Client: The target is a bacterial DUF2203 domain-containing protein, with this sequence: MPRIFTLDEATTLLPRLREIMREMQEKRPALDHLREELLEMARTASGNGRLHEEGLRRKRREARTLAARLNALLAEVNGLGCELKGLEEGLIDFPAEREGRTIYLCWKLGEERIAYWHELDTGFAGRQPL

The starting binder is a nanobody, numbered sequentially along its chain: EVQLVESGGGLVQAGGSLRLSCAASGRTSSIKIMGWFRQAPGKERTFVARIVLLFLYTYYADSVKGRFTISRDNAKNTVYLQMNSLKPEDTAIYYCAAKSTLNKEAPYKYWGQGTQVTVSS

Backbone model:
């Protein structure tokens, strides 16, 4: 069941959403980098086998930990009733009602307040002032 | 739109392995989550595994944990299901599915035609 927000309800979530989005934006590139290192280590895997294997296990564990943290943060956004529409862009949509139909209140990380909305099918590019 | 095509199904003895593939085509940049479901004869379709493409996070049904692995080809819009230690109860039509939202509770929008997996004792 999707949650329907008033502007005030959605606004109360912004402090926590800022924390979540900034952490996700920090950790996602770290995870990508770590996975690139793992691929490179696998390509060069003819050297010191035991030390190489221990290094691979440690980096795989780090990657799993980062991925689990990112998944937990995504689950928190979903649990609040919000929709993450773009992590790199910092885009969050809040289902809301306007003139008897469901729309999205639209917020981008860095904006001081929720000031825009858009139809379900137009996305950020189609957003309009409140 | 998105089209999904499964391959790799077949007949295998209990204890054996199979690898299923799901190739996505069309507007694949919109896909956020891909998954595998299965439907045994006379039963409802049930969840098997999914992968959140944003950071490659995986989820598994309890009945397949430790035996099945979902993964993604970095260079292609292809998702795999590696099935090891297969059991007769894994016999089913396996479907690939995809959705364009990161909400795990949202329904899957795109479905493949299915590929048959039969595990003989």
């Amino acid at each position: 069941m999707p949650r329907i927000f008033t502007l005030d309800e959605a606004t109360t979530l912004l402090p926590r959403l800022r924390e979540i989005m900034r952490e996700m934006q920090e950790k996602r590139p770290a995870l990508d980098h770590l996975r690139e290192e793992l691929l490179e280590m696998a390509r060069t895997a003819s050297g010191n086998g035991r030390l190489h294997e221990e290094g691979l296990r440690r980096k795989r564990r780090e990657a799993r930990t980062l991925a689990a943290r990112l998944n937990a943060l995504l689950a928190e956004v979903n649990g609040l009733g919000c929709e993450l529409k773009g992590l790199e862009e910092g885009l969050i949509d809040f289902p809301a009602e306007r003139e008897g139909r469901t729309i999205y209140l639209c917020w981008k990380l860095g904006e001081e307040r929720i000031a825009y909305w858009h139809e379900l099918d137009t996305g950020f590019a189609g957003r309009q002032p409140l | 739109e998105v089209q999904l095509v499964e391959s790799g199904g077949g007949l295998v003895q209990a204890g054996g392995s199979l690898r299923l593939s799901c190739a996505a085509s069309g507007r694949t940049s919109s896909i956020k989550i891909m998954g595998w479901f299965r439907q045994a004869p006379g039963k409802e379709r049930t969840f098997v595994a999914r992968i959140v493409l944003l950071f490659l996070y995986t989820y598994y049904a309890d009945s397949v944990k430790g035996r099945f692995t979902i993964s993604r080809d970095n260079a292609k819009n292809t998702v795999y299901l590696q099935m090891n230690s297969l059991k007769p109860e894994d016999t089913a039509i396996y479907y690939c599915a995809a959705k364009s939202t990161l909400n795990k509770e949202a329904p899957y929008k795109y479905w493949g035609q299915g590929t048959q997996v039969t595990v003989s004792s």

Consultant: All structures and effects described here are computed by modelling the complex, and none is measured.

Client: The first variant changes the binder's Y to F at position 57, K to L at 104 and Y to F at 108. What happens?

Consultant: Predicted affinity rises, and this becomes the working design. In CDR2, F57 lies against the target's A67, A68 and N71, as the tyrosine does. In CDR3, lysine 104 only grazes the target's N78, whereas leucine packs against its L74 and A75 and makes a backbone hydrogen bond to N78. Neither residue at 108 makes lasting contact. Added nonpolar packing at 104 is a plausible cause, but the three substitutions come together, so none can take the credit.

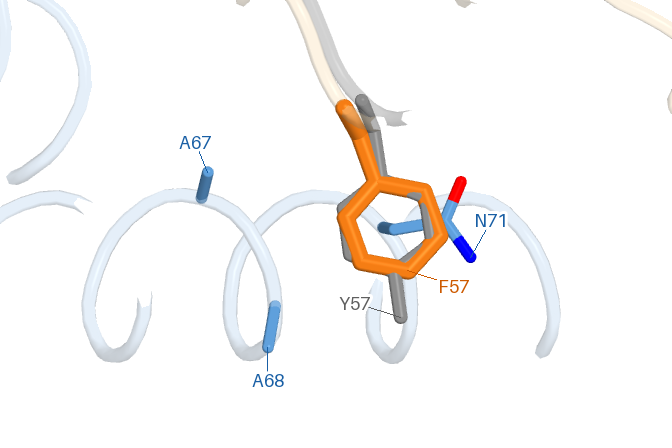
Y to F at position 57, with the old side chain gray, the new one orange and the target's A67, A68 and N71 blue. Only one of the repeated predictions is pictured each time, with dashes for its possible hydrogen bonds; only those that persist from model to model count as bonds in the text.

Client: What about L to G at position 56?

Consultant: Predicted affinity falls sharply. The binder's L56 rests on the target's R35, and with glycine no reliable binding arrangement emerges. Glycine removes the side chain and loosens the backbone, and either could unsettle CDR2.

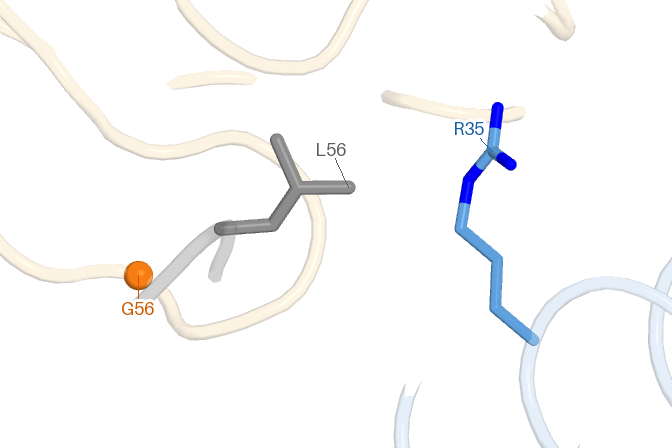
L to G at position 56, beside the target's R35.

Client: And L to R at position 54, F to P at 55 and T to D at 101?

Consultant: Together they are predicted to diminish binding greatly, leaving the nanobody's placement uncertain. In the working design, L54 packs against the target's L87, and T101 just brushes its E83. F55 contacts the target's L70, N71 and L74, with a backbone hydrogen bond to R35. Losing that ring, burying an arginine or bringing an acid near E83 could each be costly.

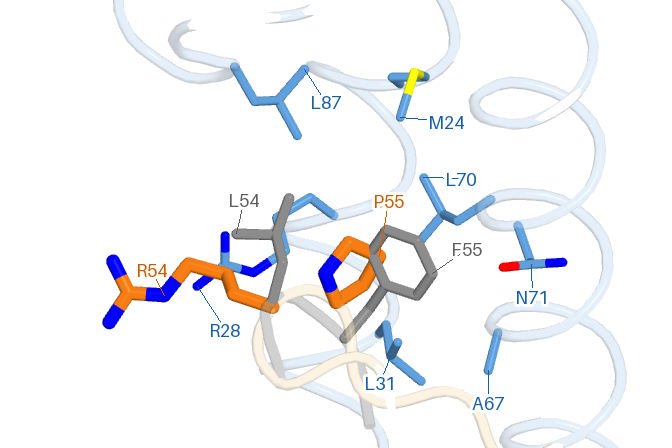
F to P at 55 and L to R at 54, overlaid on the earlier pose near target residues including R28, L70 and L87.

Client: What does L to T at position 54 do alone?

Consultant: Predicted affinity decreases steeply. Threonine still touches the target's L87 and even shows a backbone hydrogen bond to its R28, so the contacts don't explain the loss. Perhaps a shorter, more polar side chain fills the space less well.

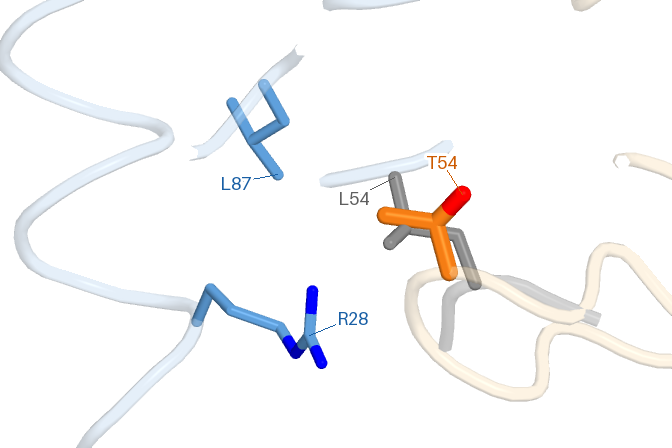
L to T at position 54, with the target's R28 and L87.

Client: How about F to H at position 55, L to R at 102 and L to I at 104?

Consultant: There is a large fall in predicted affinity, and no dependable pose. The binder's F55, L102 and L104 all meet the target's L74, and L102 also reaches its L84. Histidine and arginine bring polarity to this greasy surface, a likely problem, though their effects can't be separated from the isoleucine's.

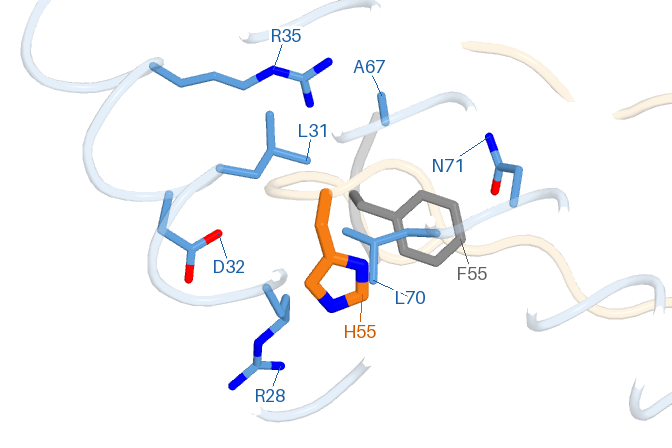
F to H at position 55, among target residues including L31, R35, L70 and N71.

Client: Suppose the only substitution is L to I at position 102.

Consultant: That is predicted to diminish binding severely. Leucine sits against the target's L74 and L84, while the isoleucine variant has no trustworthy placement. The two are the same size and similarly nonpolar, which suggests that shape matters: isoleucine branches closer to the backbone.

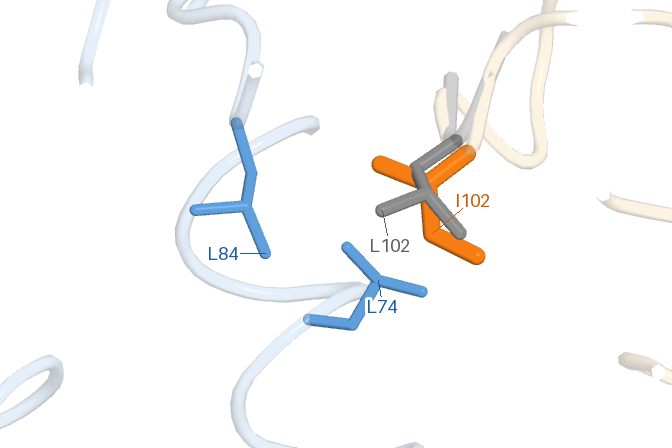
L to I at position 102, overlaid on the earlier pose with the target's L74 and L84.

Client: What of L to F at position 54, L to K at 56 and F to I at 57?

Consultant: Predicted affinity falls a long way, and the docking becomes uncertain. The original residues cover the target's L87, R35 and the patch around A67, respectively. Phenylalanine may crowd the first, lysine may be repelled by the second, and isoleucine offers the third no flat ring. Any of these could contribute.

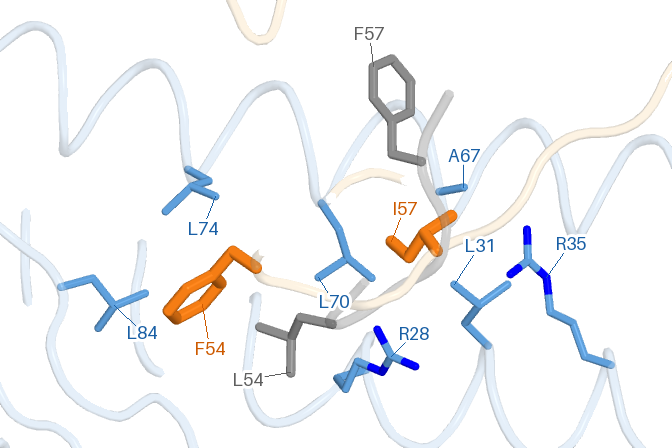
F to I at 57 and L to F at 54, with target residues including R28, R35, A67 and L74.

Client: And L to F at position 104?

Consultant: Predicted affinity decreases greatly. Leucine packs on the target's L74 and A75 and bonds to N78 through the backbone, but with phenylalanine the complex has no convincing pose. The ring may be harder to accommodate in this CDR3.

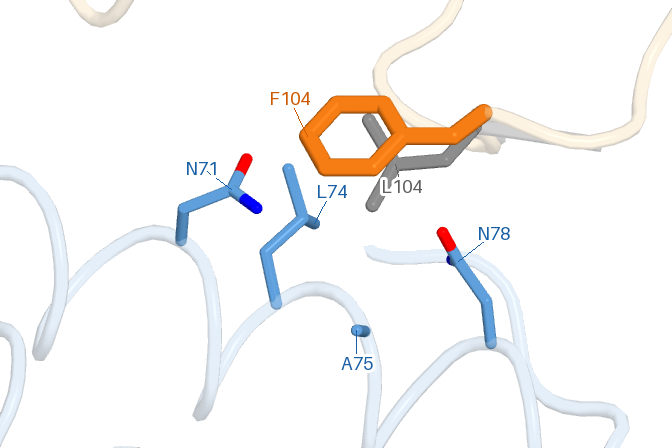
L to F at position 104, overlaid on the earlier pose with the target's N71, L74, A75 and N78.

Client: What follows from L to A at position 54?

Consultant: A steep fall in predicted affinity, with no clear binding arrangement. Alanine is nonpolar but probably too short to replace leucine against the target's L87. Taken with threonine, it suggests this position needs leucine's reach.

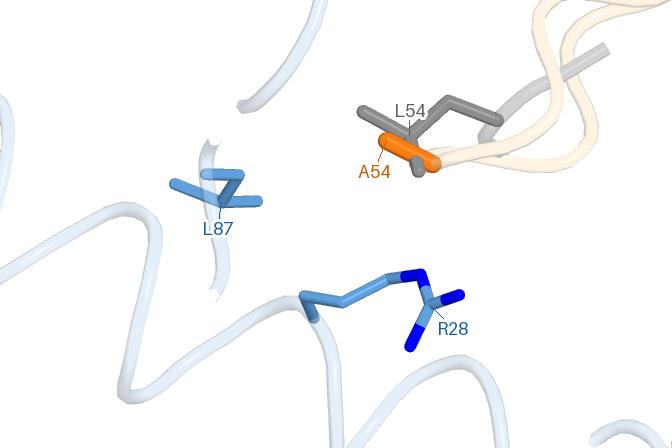
L to A at position 54, near the target's R28 and L87.

Client: Now take L to I at position 56, with L to F at both 102 and 104.

Consultant: Predicted affinity decreases, though less drastically. I56 keeps the contact with the target's R35. F102 keeps those with L74 and L84, adding a backbone hydrogen bond to N78, while F104 stays on L74 and A75 but loses its own bond to N78. So a ring at 104 can fit in this combination, though the contacts don't reveal why it fares better than alone.

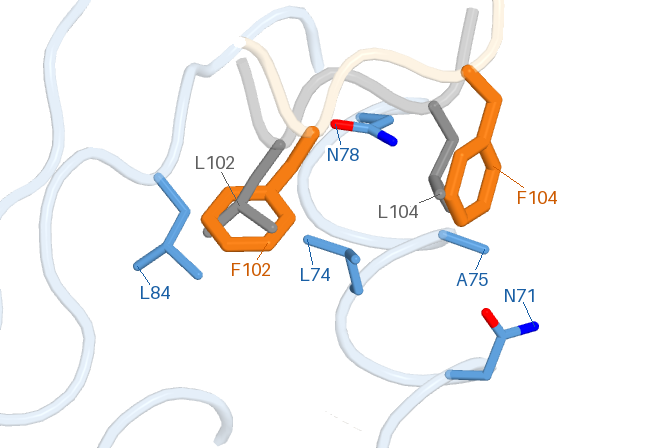
L to F at 104 and 102, with the target's N71, L74, A75, N78 and L84.

Client: What about L to Y at position 54, L to I at 56 and F to W at 57?

Consultant: This variant is predicted to diminish binding heavily, and its position on the target is unresolved. Isoleucine 56 can sit against the target's R35, as the previous variant shows. Suspicion therefore leans toward the bulkier residues at 54 and 57, which may crowd the target's L87 and the surface around A67 and A68.

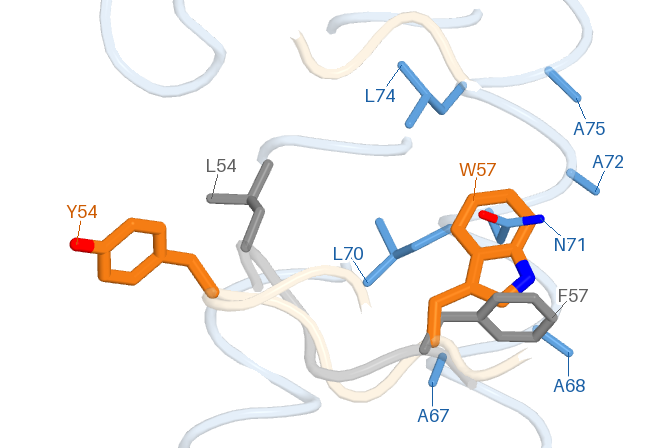
F to W at 57 and L to Y at 54, overlaid on the earlier pose with target residues including A67, A68 and N71.

Client: How does F to Q at position 55 fare?

Consultant: Predicted affinity falls markedly, and no credible pose remains. Flexible, polar glutamine is probably a poor replacement for a ring lying across the target's L70, N71 and L74.

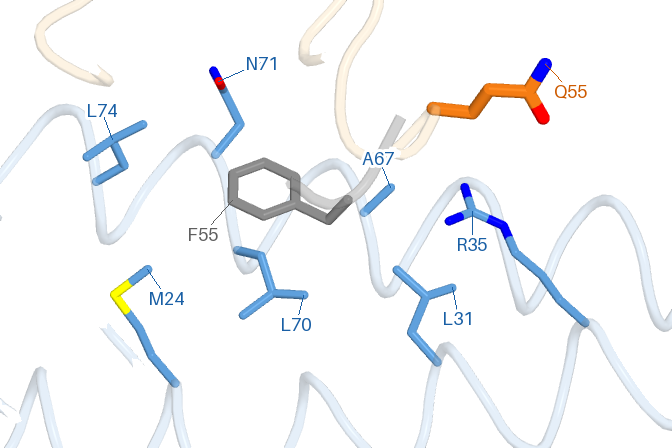
F to Q at position 55, overlaid on the earlier pose with target residues including R35, L70, N71 and L74.

Client: And F to Y at the same position?

Consultant: Again predicted affinity decreases sharply, without a reliable placement. Tyrosine keeps the ring and adds only a hydroxyl. The site by the target's L70 and L74 may lack room for that group, or a hydrogen bonding partner for it.

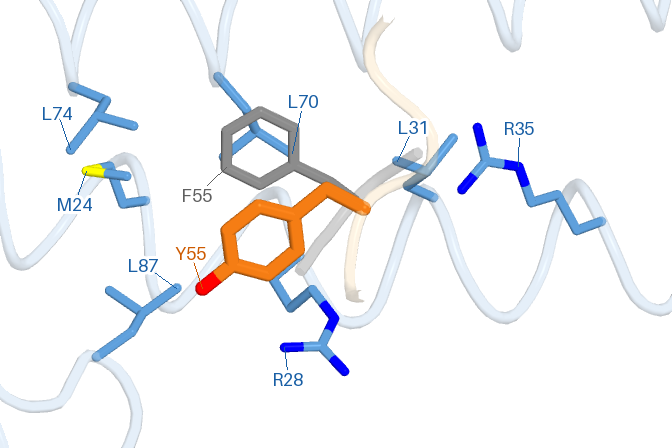
F to Y at position 55, overlaid on the earlier pose with target residues including M24, L31, L70 and L74.

Client: What does E to N at position 105 do?

Consultant: It is predicted to boost binding, and the variant becomes the working design. The glutamate in CDR3 has no persistent target contact, and asparagine only skims the target's N78. So light a touch hardly explains the gain. Removing a negative charge or changing the loop's preferred shape might contribute.

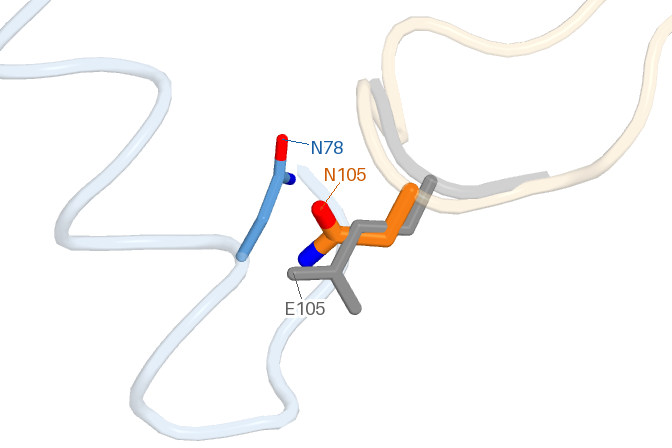
E to N at position 105, beside the target's N78.

Client: With N105 in place, what about L to F at position 104?

Consultant: Predicted affinity falls, though not as far as for this substitution alone before. The ring packs on the target's L74 and A75 and reaches N71, but the backbone hydrogen bond from 104 to N78 disappears. Elsewhere, the binder's L102 gains such a bond, and its F55 meets the target's M24. The ring seems to shift the fit, and the extra contacts bring no net benefit.

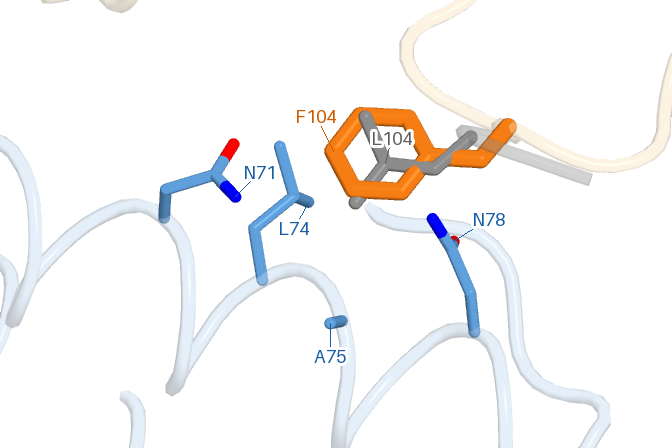
L to F at position 104, with the target's N71, L74, A75 and N78.

Client: And F to Y at position 55, T to D at 101 and L to K at 102?

Consultant: Predicted affinity decreases greatly, and the pose is no longer well defined. Tyrosine 55 is already costly alone in the earlier working design. Lysine also puts a charge where leucine meets the target's L74 and L84, and aspartate may repel its E83, but their shares are unknown.

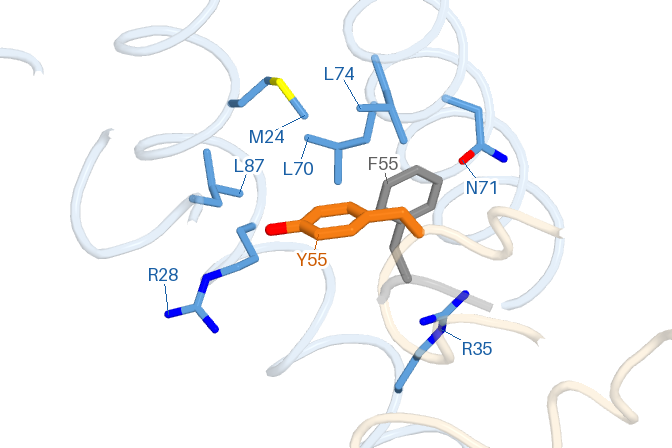
F to Y at position 55, among target residues including R35, L70, N71 and L74.

Client: What about L to E at position 56?

Consultant: Predicted affinity is essentially unchanged, so the working design keeps leucine. Glutamate packs against the target's R35 as leucine does, and the binder's L54 gains packing against the target's R28. No salt bridge appears despite the opposite charges. Given the glycine result, having a side chain here may matter more than its being nonpolar.

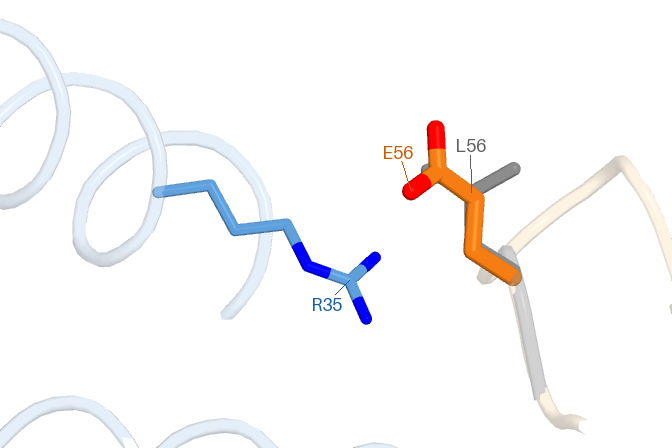
L to E at position 56, against the target's R35.

Client: Which design is best overall?

Consultant: The one with Y to F at 57, K to L at 104, E to N at 105 and Y to F at 108. Its predicted affinity rises far above the starting design's, and its interface is modelled with confidence.

Its sequence is: EVQLVESGGGLVQAGGSLRLSCAASGRTSSIKIMGWFRQAPGKERTFVARIVLLFLFTYYADSVKGRFTISRDNAKNTVYLQMNSLKPEDTAIYYCAAKSTLNLNAPFKYWGQGTQVTVSS

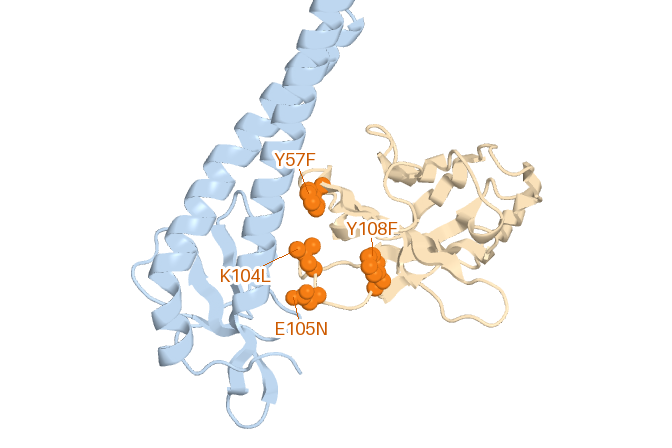
The whole final complex, with the target pale blue, the binder pale orange and the side chains that differ from the start as orange spheres.

Client: So what does this target want from a binder?

Consultant: The predictions favor closely fitted nonpolar side chains on a mostly helical surface. In CDR2, that means leucine at 54 against the target's L87, phenylalanine at 55 across its L70, N71 and L74, and an aromatic ring at 57 over its A67, A68 and N71. Position 56, on the target's R35, accepts leucine or glutamate. In CDR3, they favor leucine at 102 against the target's L74 and L84, leucine at 104 against its L74 and A75, and asparagine over glutamate at 105. Backbone hydrogen bonds link binder positions 54, 55 and 104 to the target's R28, R35 and N78, respectively.

They disfavor smaller residues at 54, polar groups at 55, glycine at 56, isoleucine at 102 and phenylalanine at 104. Charges at 54, 101 or 102 and larger rings at 54 or 57 also look risky, though they appear only in combinations.